# Swaps in a minibinder against a DUF5753 domain-containing protein

The target is a DUF5753 domain-containing protein from Cryptosporangium.

Target sequence: MALARESKERAWWQGYDIDATYRTLIGLESAATAISDYQPFSLPGLLQTPDYARAVLRGMGEKRTEPEIEEQVSLRMARQQILDRDDPPYLSFIIDEAATRRLIGGREVMVRQLGTVLAVAERPNVSVQVIDYEAGAHPALPGNFGIVEIEDSAASGIVFVEGHQGDFYLEGAADLKRYRRIFDQLRSIALSPNKSLEFVAAVRDQIRTPEVH

Starting binder sequence: GAEEYAARLRRALIEIKDPEAFRRELERIFRELEREIREVDDKIEDFDYESLAYAVMFIFRRRYGLEEFLKALS

Folding the sequences together gives this model.
């Protein structure tokens, strides 16, 4: 009988799926030199507070136990360790105005969340820009995406997309080039970094002290 | 922990230009991650090591092809 390669050998790598997975994204982020992230509906995962992430997960409509939610929150917070590593990647976030205004978790959670965005944006390796409503139509209307850049070969990287059918990544050179071009166009369309932070701070103030209407 | 392996992977990506040396380093990193996964009993730490192992598999496949990766593991 051929040895069953040690019955205790971990099955996870023997069943390797070459399609995009959340684990592959997290691992590649740990090795990245740059990350670009466009978010139209909610704030980028790398910028989320635990309370905001919890509210997102509860709002997504799937029944989950509280322990399951806490596990997913913990995994999302673990991703953020890349912000504090000795050799952090350059992080460029482009956020739709809608994502700054949706009261995910309620007013107090959102106020703290926008405060975290402002604080993280003070880091020299972080850029945050906002696309306000006056910008109108833009190339990313189809939805969110992220780009994870790896320095192993010139222009190596992947595109990551979150969707209702699940998460997936694109690794083809043509796709990577197309999404890089889209992101560059978004940088040009968005408010400058300084004006974007003024915008976020103003939205935060409005949420803190809402106008009587 | 897992950050030491992530830093080692980043350094290999930047510093090792010889294709065969890079291949061997990826294989070593993967084998060490396998050992760590087998030995750890913390769910988050398990996830961190597994995530890096998937990243190594992805990079190896991109550089050398899936067939070559599977041969290296046999």
């Amino acid at each position: 009988m051929a040895l069953a390669r040690e019955s205790k050998e971990r099955a996870w790598w023997q069943g390797y799926d070459i399609d995009a997975t959340y684990r592959t994204l997290i691992g590649l982020e740990s090795a990245a030199t740059a990350i670009s992230d466009y978010q139209p509906f909610s704030l980028p995962g790398l910028l989320q507070t635990p309370d905001y992430a919890r509210a997102v997960l509860r709002g997504m409509g799937e029944k989950r136990t509280e322990p399951e939610i806490e596990e997913q929150v913990s995994l999302r917070m673990a991703r953020q360790q890349i912000l504090d590593r000795d050799d952090p990647p350059y992080l460029s976030f482009i956020i739709d105005e809608a994502a700054t205004r949706r009261l995910i978790g309620g007013r107090e959670v959102m106020v703290r969340q926008l405060g975290t965005v402002l604080a993280v944006a003070e880091r020299p390796n972080v850029s945050v820009q906002v696309i306000d409503y006056e910008a109108g139509a833009h190339p990313a209307l189809p939805g969110n995406f992220g780009i994870v850049e790896i320095e192993d070969s010139a222009a190596s990287g992947i595109v990551f997309v979150e969707g209702h059918q699940g998460d997936f990544y694109l690794e083809g050179a043509a796709d990577l080039k197309r999404y890089r071009r889209i992101f560059d166009q978004l940088r040009s369309i968005a408010l400058s970094p300084n004006k974007s932070l003024e915008f976020v701070a103003a939205v935060r103030d409005q949420i803190r002290t809402p106008e009587v209407h | 922990g897992a950050e030491e392996y992530a830093a080692r992977l980043r350094r290999a990506l930047i510093e090792i230009k010889d294709p065969e040396a890079f291949r061997r380093e990826l294989e070593r990193i993967f084998r060490e991650l396998e050992r760590e996964i087998r030995e750890v009993d913390d769910k988050i730490e398990d996830f961190d090591y597994e995530s890096l192992a998937y990243a190594v598999m992805f990079i190896f496949r991109r550089r050398y092809g899936l067939e070559e990766f599977l041969k290296a593991l046999s």

All structures and effects on binding here are computed predictions, plausible but not measured.

## Helix 1 and the main face of helix 3

The first mutant carries L13N and F58I. Binder L13, in helix 1, rests against target I150 and D152, while F58, in helix 3, sits among target T24, L28, I158, Y169 and E171. As a result of these swaps, predicted affinity decreases sharply. The mutant has no reliable placement on the target. Both swaps probably give up nonpolar contact, but their shares cannot be separated.

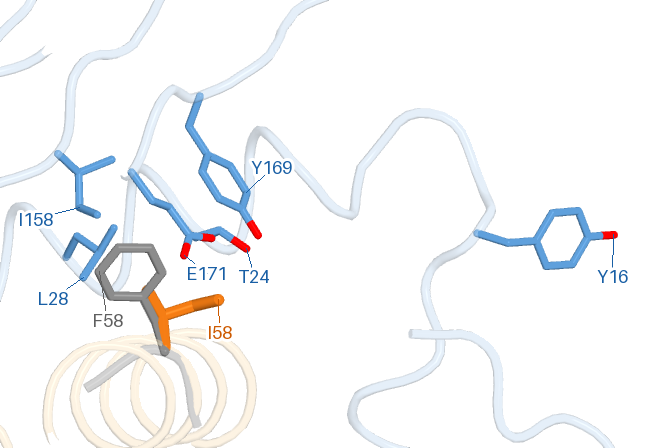
Binder F58I, old side chain in gray and new in orange, with target residues including L28, I158 and Y169 in blue. Each close-up shows one of several predicted models, with close polar atoms joined by dashes; the text counts only contacts that most of the models share.

Next come R10D and Y54Q. Binder R10 hydrogen-bonds to the backbone of target S30 and lies against A31 and the like-charged R85. Binder Y54 touches target W12, Y16, R23 and T24. The binder bearing both swaps is predicted to engage the target far less tightly than the incumbent, still the starting design. No dependable complex emerges to show which swap is responsible.

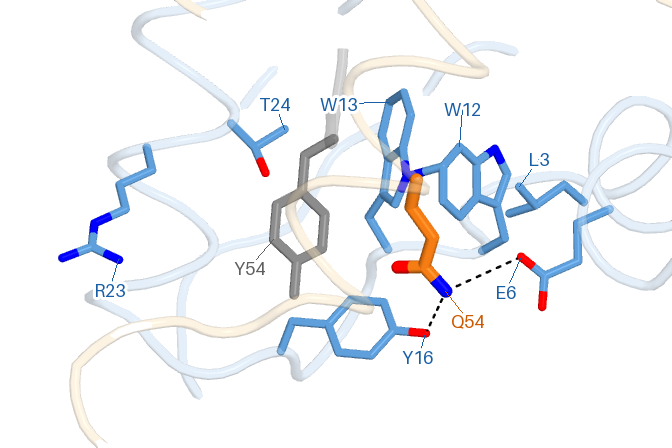
Binder Y54Q with target W12, Y16, R23 and T24.

R61Q changes a helix 3 arginine that forms a salt bridge with target E171. For this single swap, modelled binding worsens. The glutamine finds no lasting partner, which suggests that the position needs arginine's charge and reach.

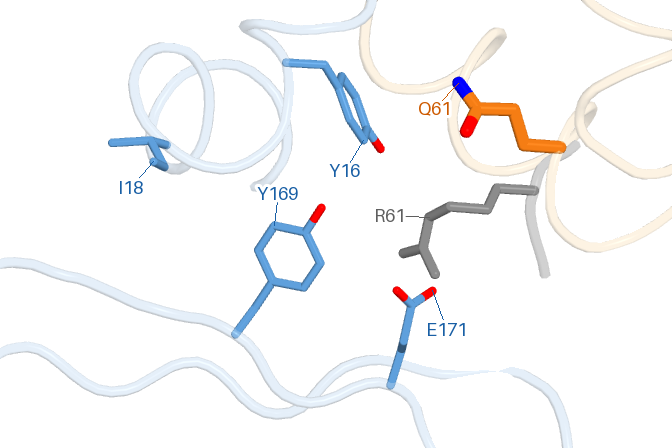
Binder R61Q near target Y169 and E171.

E50R and R62G both fall in helix 3. Binder E50 pairs with target R23, and binder R62 hydrogen-bonds to the backbone of target G157 while touching E171. After these swaps, the binder is expected to bind far more loosely. Its position is uncertain, but a positive charge facing target R23, the missing arginine and glycine's tendency to loosen a helix could each contribute.

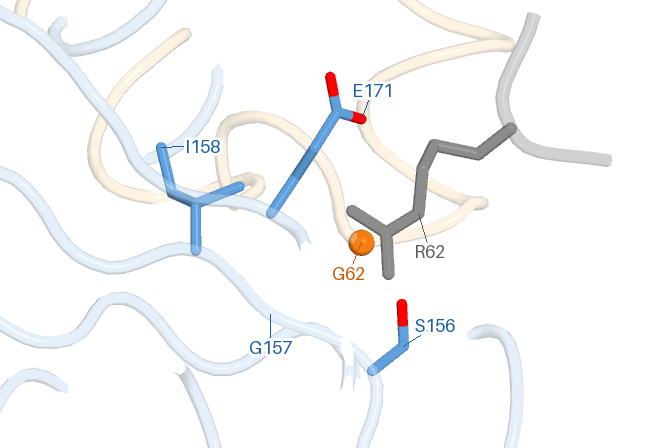
Binder R62G, overlaid on the incumbent's pose, with target G157 and E171.

## The rim near target D87 and the binder's outer positions

I14R replaces a helix 1 isoleucine that has no consistent contact with the target. As a result of I14R, predicted affinity increases greatly, and this mutant becomes the incumbent. The arginine forms a salt bridge with target D87 and lies against E151, so a long cation seems to suit this acidic rim. Binder I59 and R62 also pick up target A155, and R62 trades its bond to target G157 for a salt bridge with E171.

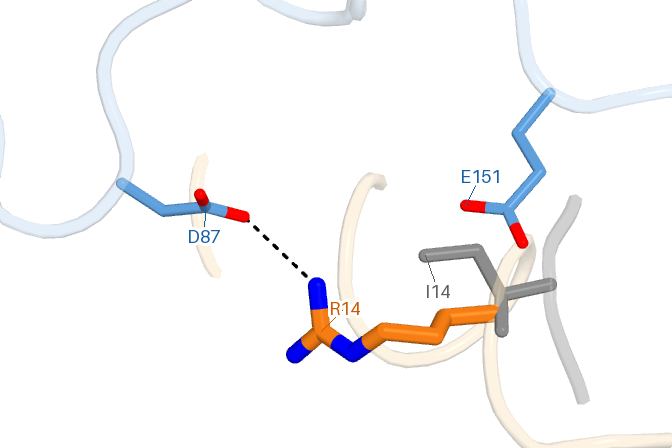
Binder I14R with target D87 and E151.

D46K, in helix 3, comes with F69M, in helix 4. Binder D46 only grazes target K8, and binder F69 has no regular partner on the target. The binder bearing this pair is computed to engage the target more tightly than the incumbent does, and both swaps are carried forward. Neither new side chain holds a target contact, so the contacts leave the gain unexplained.

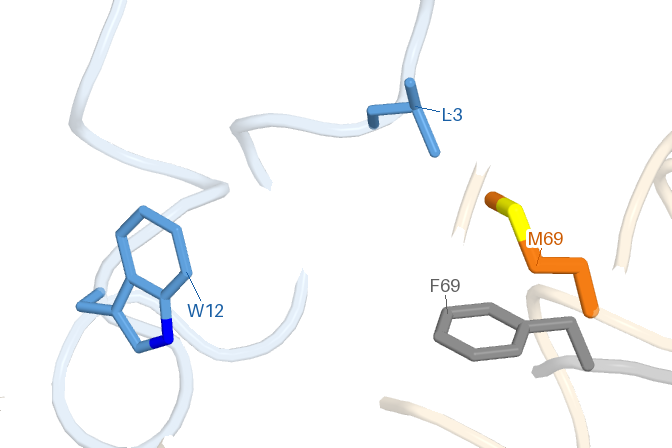
Binder F69M with target L3 and W12.

## Around target W12, W13 and E171

R61H and L73V alter the arginine paired with target E171 and a helix 4 leucine that brushes target W13. With these two swaps, predicted binding worsens greatly. Binder H61 meets target W12 instead of E171, binder V73 keeps no contact, and binder M57 loses target W13. The broken salt bridge is a likely contributor, in line with R61Q, though L73V may add to the damage.

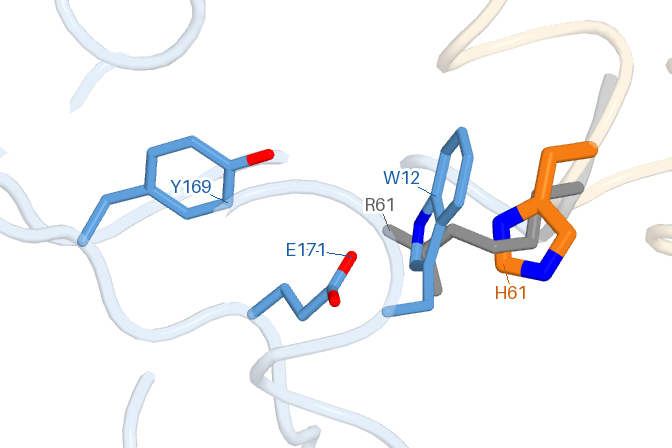
Binder R61H with target W12, Y169 and E171.

The next mutant combines F30Y and S51N. In the incumbent, F30 of helix 2 touches target W13, and S51 of helix 3 touches target R23 and I26. After the swaps, the binder is expected to bind about as before, and neither is kept. Binder Y30 just skims target L3 and A4, while N51 retains the serine's neighbors. Binder I44 loses target L75 and binder F47 loses target I26, apparently at little net cost.

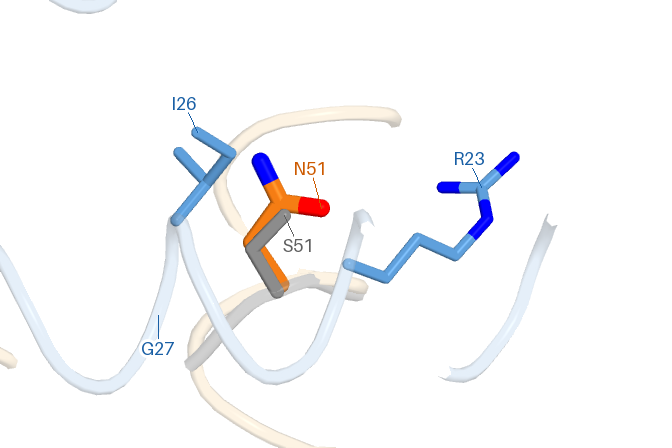
Binder S51N with target R23, I26 and G27.

I37M and R62D follow. Binder I37, in helix 2, leans on target W12. Binder R62 now bonds to the backbone of target A154, touches A155 and pairs with E171. As a result of the swaps, computed affinity decreases steeply. M37 still meets target W12, but D62 keeps only target A155, and binder R63 loses its salt bridge to target D152. A carboxylate is probably unwelcome beside these acidic loops, although R62D is not tested alone.

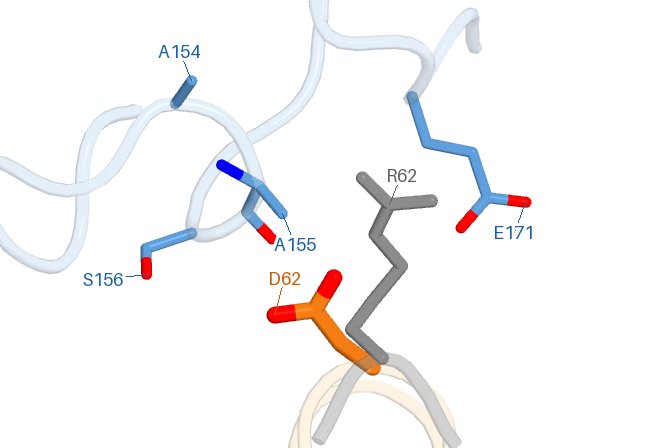
Binder R62D with target A154, A155 and E171.

## Along helix 3, from target E71 to W13

K43L and M57K replace a lysine paired with target E71 and a methionine resting on target W13. The binder bearing them is predicted to engage the target far less tightly than the incumbent does. It settles into no trustworthy pose, so there are no new contacts from which to read a cause.

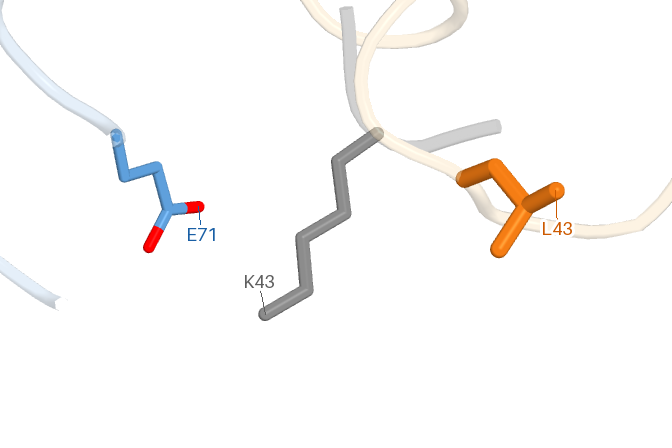
Binder K43L, overlaid on the incumbent's pose, with target E71.

M57K appears again, now with Y54E. Binder Y54 covers target W12, A20, R23 and T24, and binder M57 touches target W13. For this combination, modelled binding holds, and the incumbent stays. E54 retains target R23 and T24, while K57 has no stable target contact. The new residues sit a helical turn apart and might compensate for each other's charge. Neither Y54 nor M57 seems indispensable, and M57K need not explain the previous collapse.

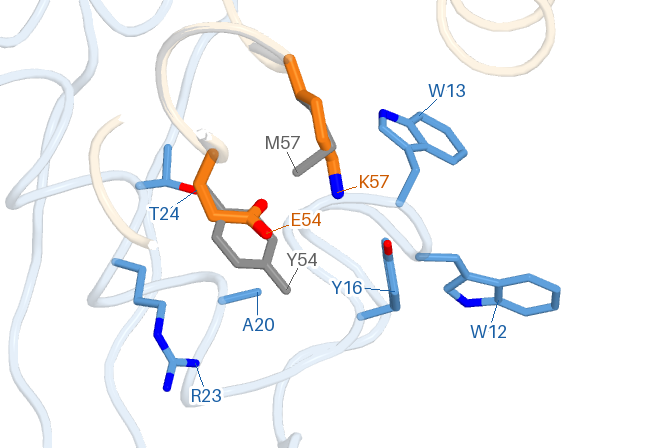
Binder Y54E and M57K with target W12, W13, R23 and T24.

K43Y changes the partner of target E71, and L70M changes a helix 4 leucine at the fringe of target W13. After both swaps, the binder is predicted to bind much as before, and the mutant is set aside. Y43 lies against target E71 and L75, and M70 against target W13. New packing may offset the lost salt bridge, whose absence alone thus seems a poor explanation for the K43L mutant.

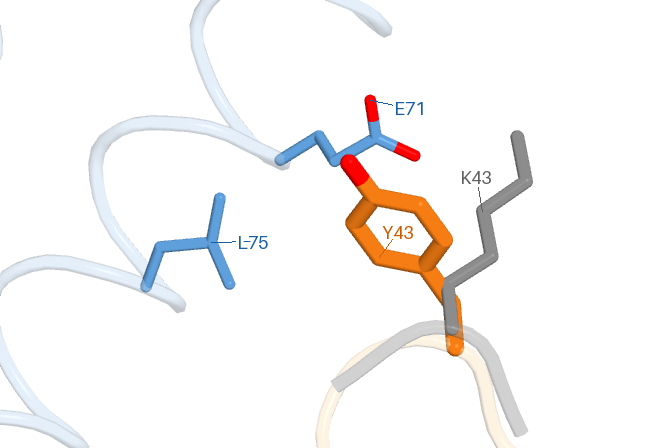
Binder K43Y with target E71 and L75.

## Near target S30 and the I26–L75 surface

R10S is paired with E34D. Binder R10 bonds to the backbone of target S30, touches A31 and R85, and now forms a salt bridge with D87. Binder E34, in helix 2, only just reaches target W12. As a result of these swaps, predicted affinity decreases. S10 makes only glancing contact with target S30 and A31, while D34 gains a hydrogen bond to target W12. Losing the arginine's network probably outweighs that bond.

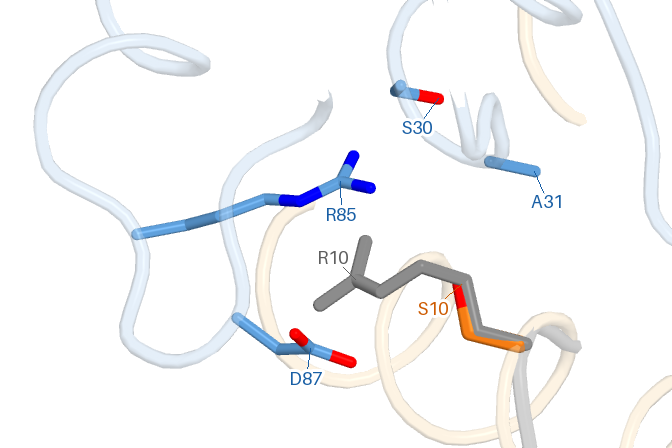
Binder R10S with target S30, A31, R85 and D87.

K43Y returns with D48F, also in helix 3. Binder K43 pairs with target E71, whereas binder D48 has no persistent target contact. The binder bearing both is modelled as engaging the target more tightly than the incumbent, and replaces it. Y43 rests on target E71, and F48 lies among target I26, L75, A78 and R79. Binder S51 adds a hydrogen bond to the backbone of target R23, and binder R14 regains contact with target E151. Since K43Y with L70M changes little, an aromatic ring covering this largely nonpolar patch is the likelier source of the gain, though D48F is not isolated.

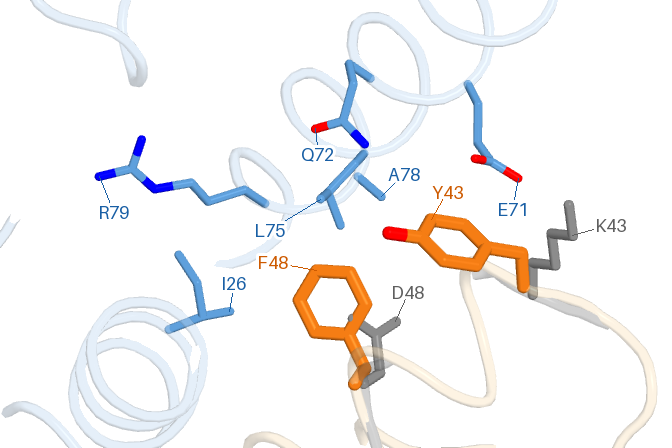
Binder D48F and K43Y with target I26, E71, L75, A78 and R79.

## The target's loops and its R23–L28 stretch

R10F and R62N replace two binder arginines. The first contacts target S30, A31, R85 and D87, and the second target A154, A155 and E171. With this pair, computed binding worsens. F10 lies against target A31, T33, R85 and D87, and N62 touches target A155 and hydrogen-bonds to E171, while nearby contacts shuffle. Both salt bridges and both backbone bonds are gone, and neutral contacts appear not to make up for them.

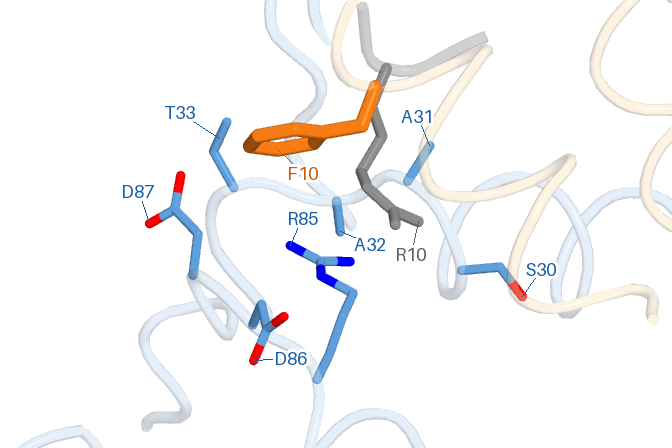
Binder R10F with target A31, T33, R85 and D87.

Y43N and S51N alter the tyrosine on target E71 and the serine that touches target I26 and bonds to the backbone of R23. After these swaps, the binder is expected to bind more loosely. N43 scarcely reaches target E71, and N51 keeps its neighbors but lacks the bond. Binder F47 loses target I26, and binder E50 and Y54 lose target W12. S51N is tolerated alongside F30Y, so the cost may come from Y43N or from losing a hydrogen bond that the earlier incumbent lacks.

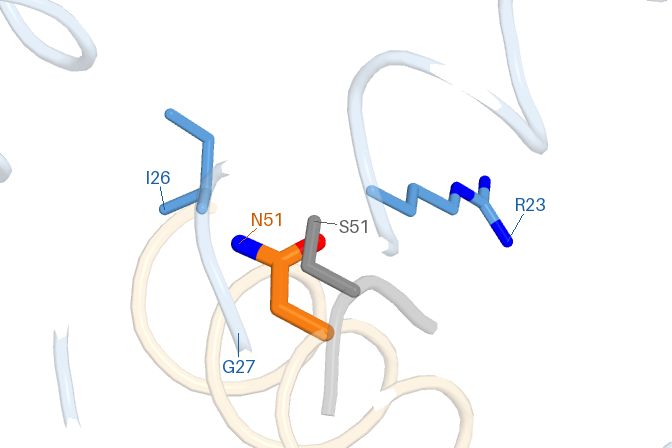
Binder S51N beside target R23, I26 and G27.

F58Y adds a hydroxyl to the ring surrounded by target T24, L28, A155, I158, Y169 and E171. With F58Y, predicted affinity holds, and the incumbent is retained. The tyrosine touches the same residues, suggesting that either ring fits. Binder R62 stays against target E171 but loses its salt bridge, so that particular pairing appears dispensable here.

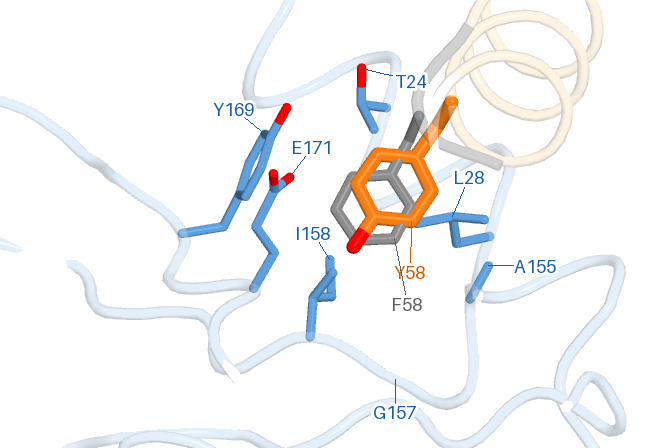
Binder F58Y with target T24, L28, I158, Y169 and E171.

## The whole interface

The best design overall carries I14R, K43Y, D46K, D48F and F69M. It is predicted to bind far better than the start, with a confidently modelled interface.

Final binder sequence: GAEEYAARLRRALREIKDPEAFRRELERIFRELEREIREVDDYIEKFFYESLAYAVMFIFRRRYGLEEMLKALS

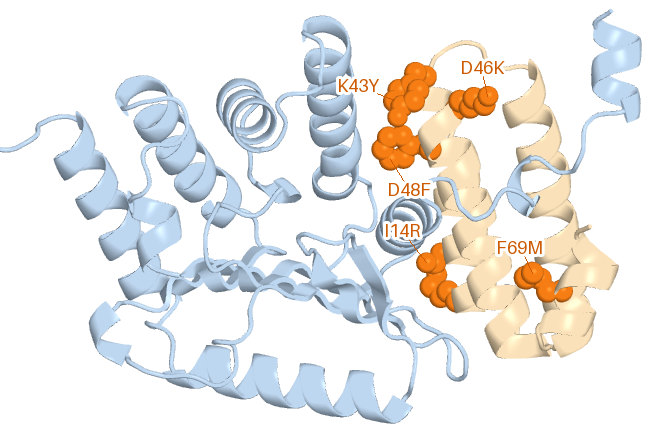
The final complex, target in pale blue and binder in pale orange, with side chains that differ from the start as orange spheres.

The predictions favor a binder whose helix 3 lays aromatic side chains on the target's helices. Binder F47 and F48 cover target I26 and L75, and phenylalanine or tyrosine at binder position 58 fits the site around target L28, I158 and Y169. Binder position 43 accepts lysine or tyrosine beside target E71, and a serine at 51 can bond to the target's backbone.

Around this core, the predictions favor long, positive side chains facing acidic loops: binder R10 and R14 at target D87, binder R61 and R62 at target E171, and binder R63 at target D152. Single swaps support R14 and R61, while the case for R10 and R62 rests on paired swaps. Binder K46 and M69 are favored together for no evident reason, and positions 54 and 57 tolerate at least one joint replacement.

The predictions argue against trading the arginines at binder positions 10, 61 and 62 for neutral or acidic residues. With less certainty, because the swaps come in pairs, they also disfavor reversing the charge of binder E50 opposite target R23, removing the ring at 58, or placing asparagine at 13 and leucine or asparagine at 43.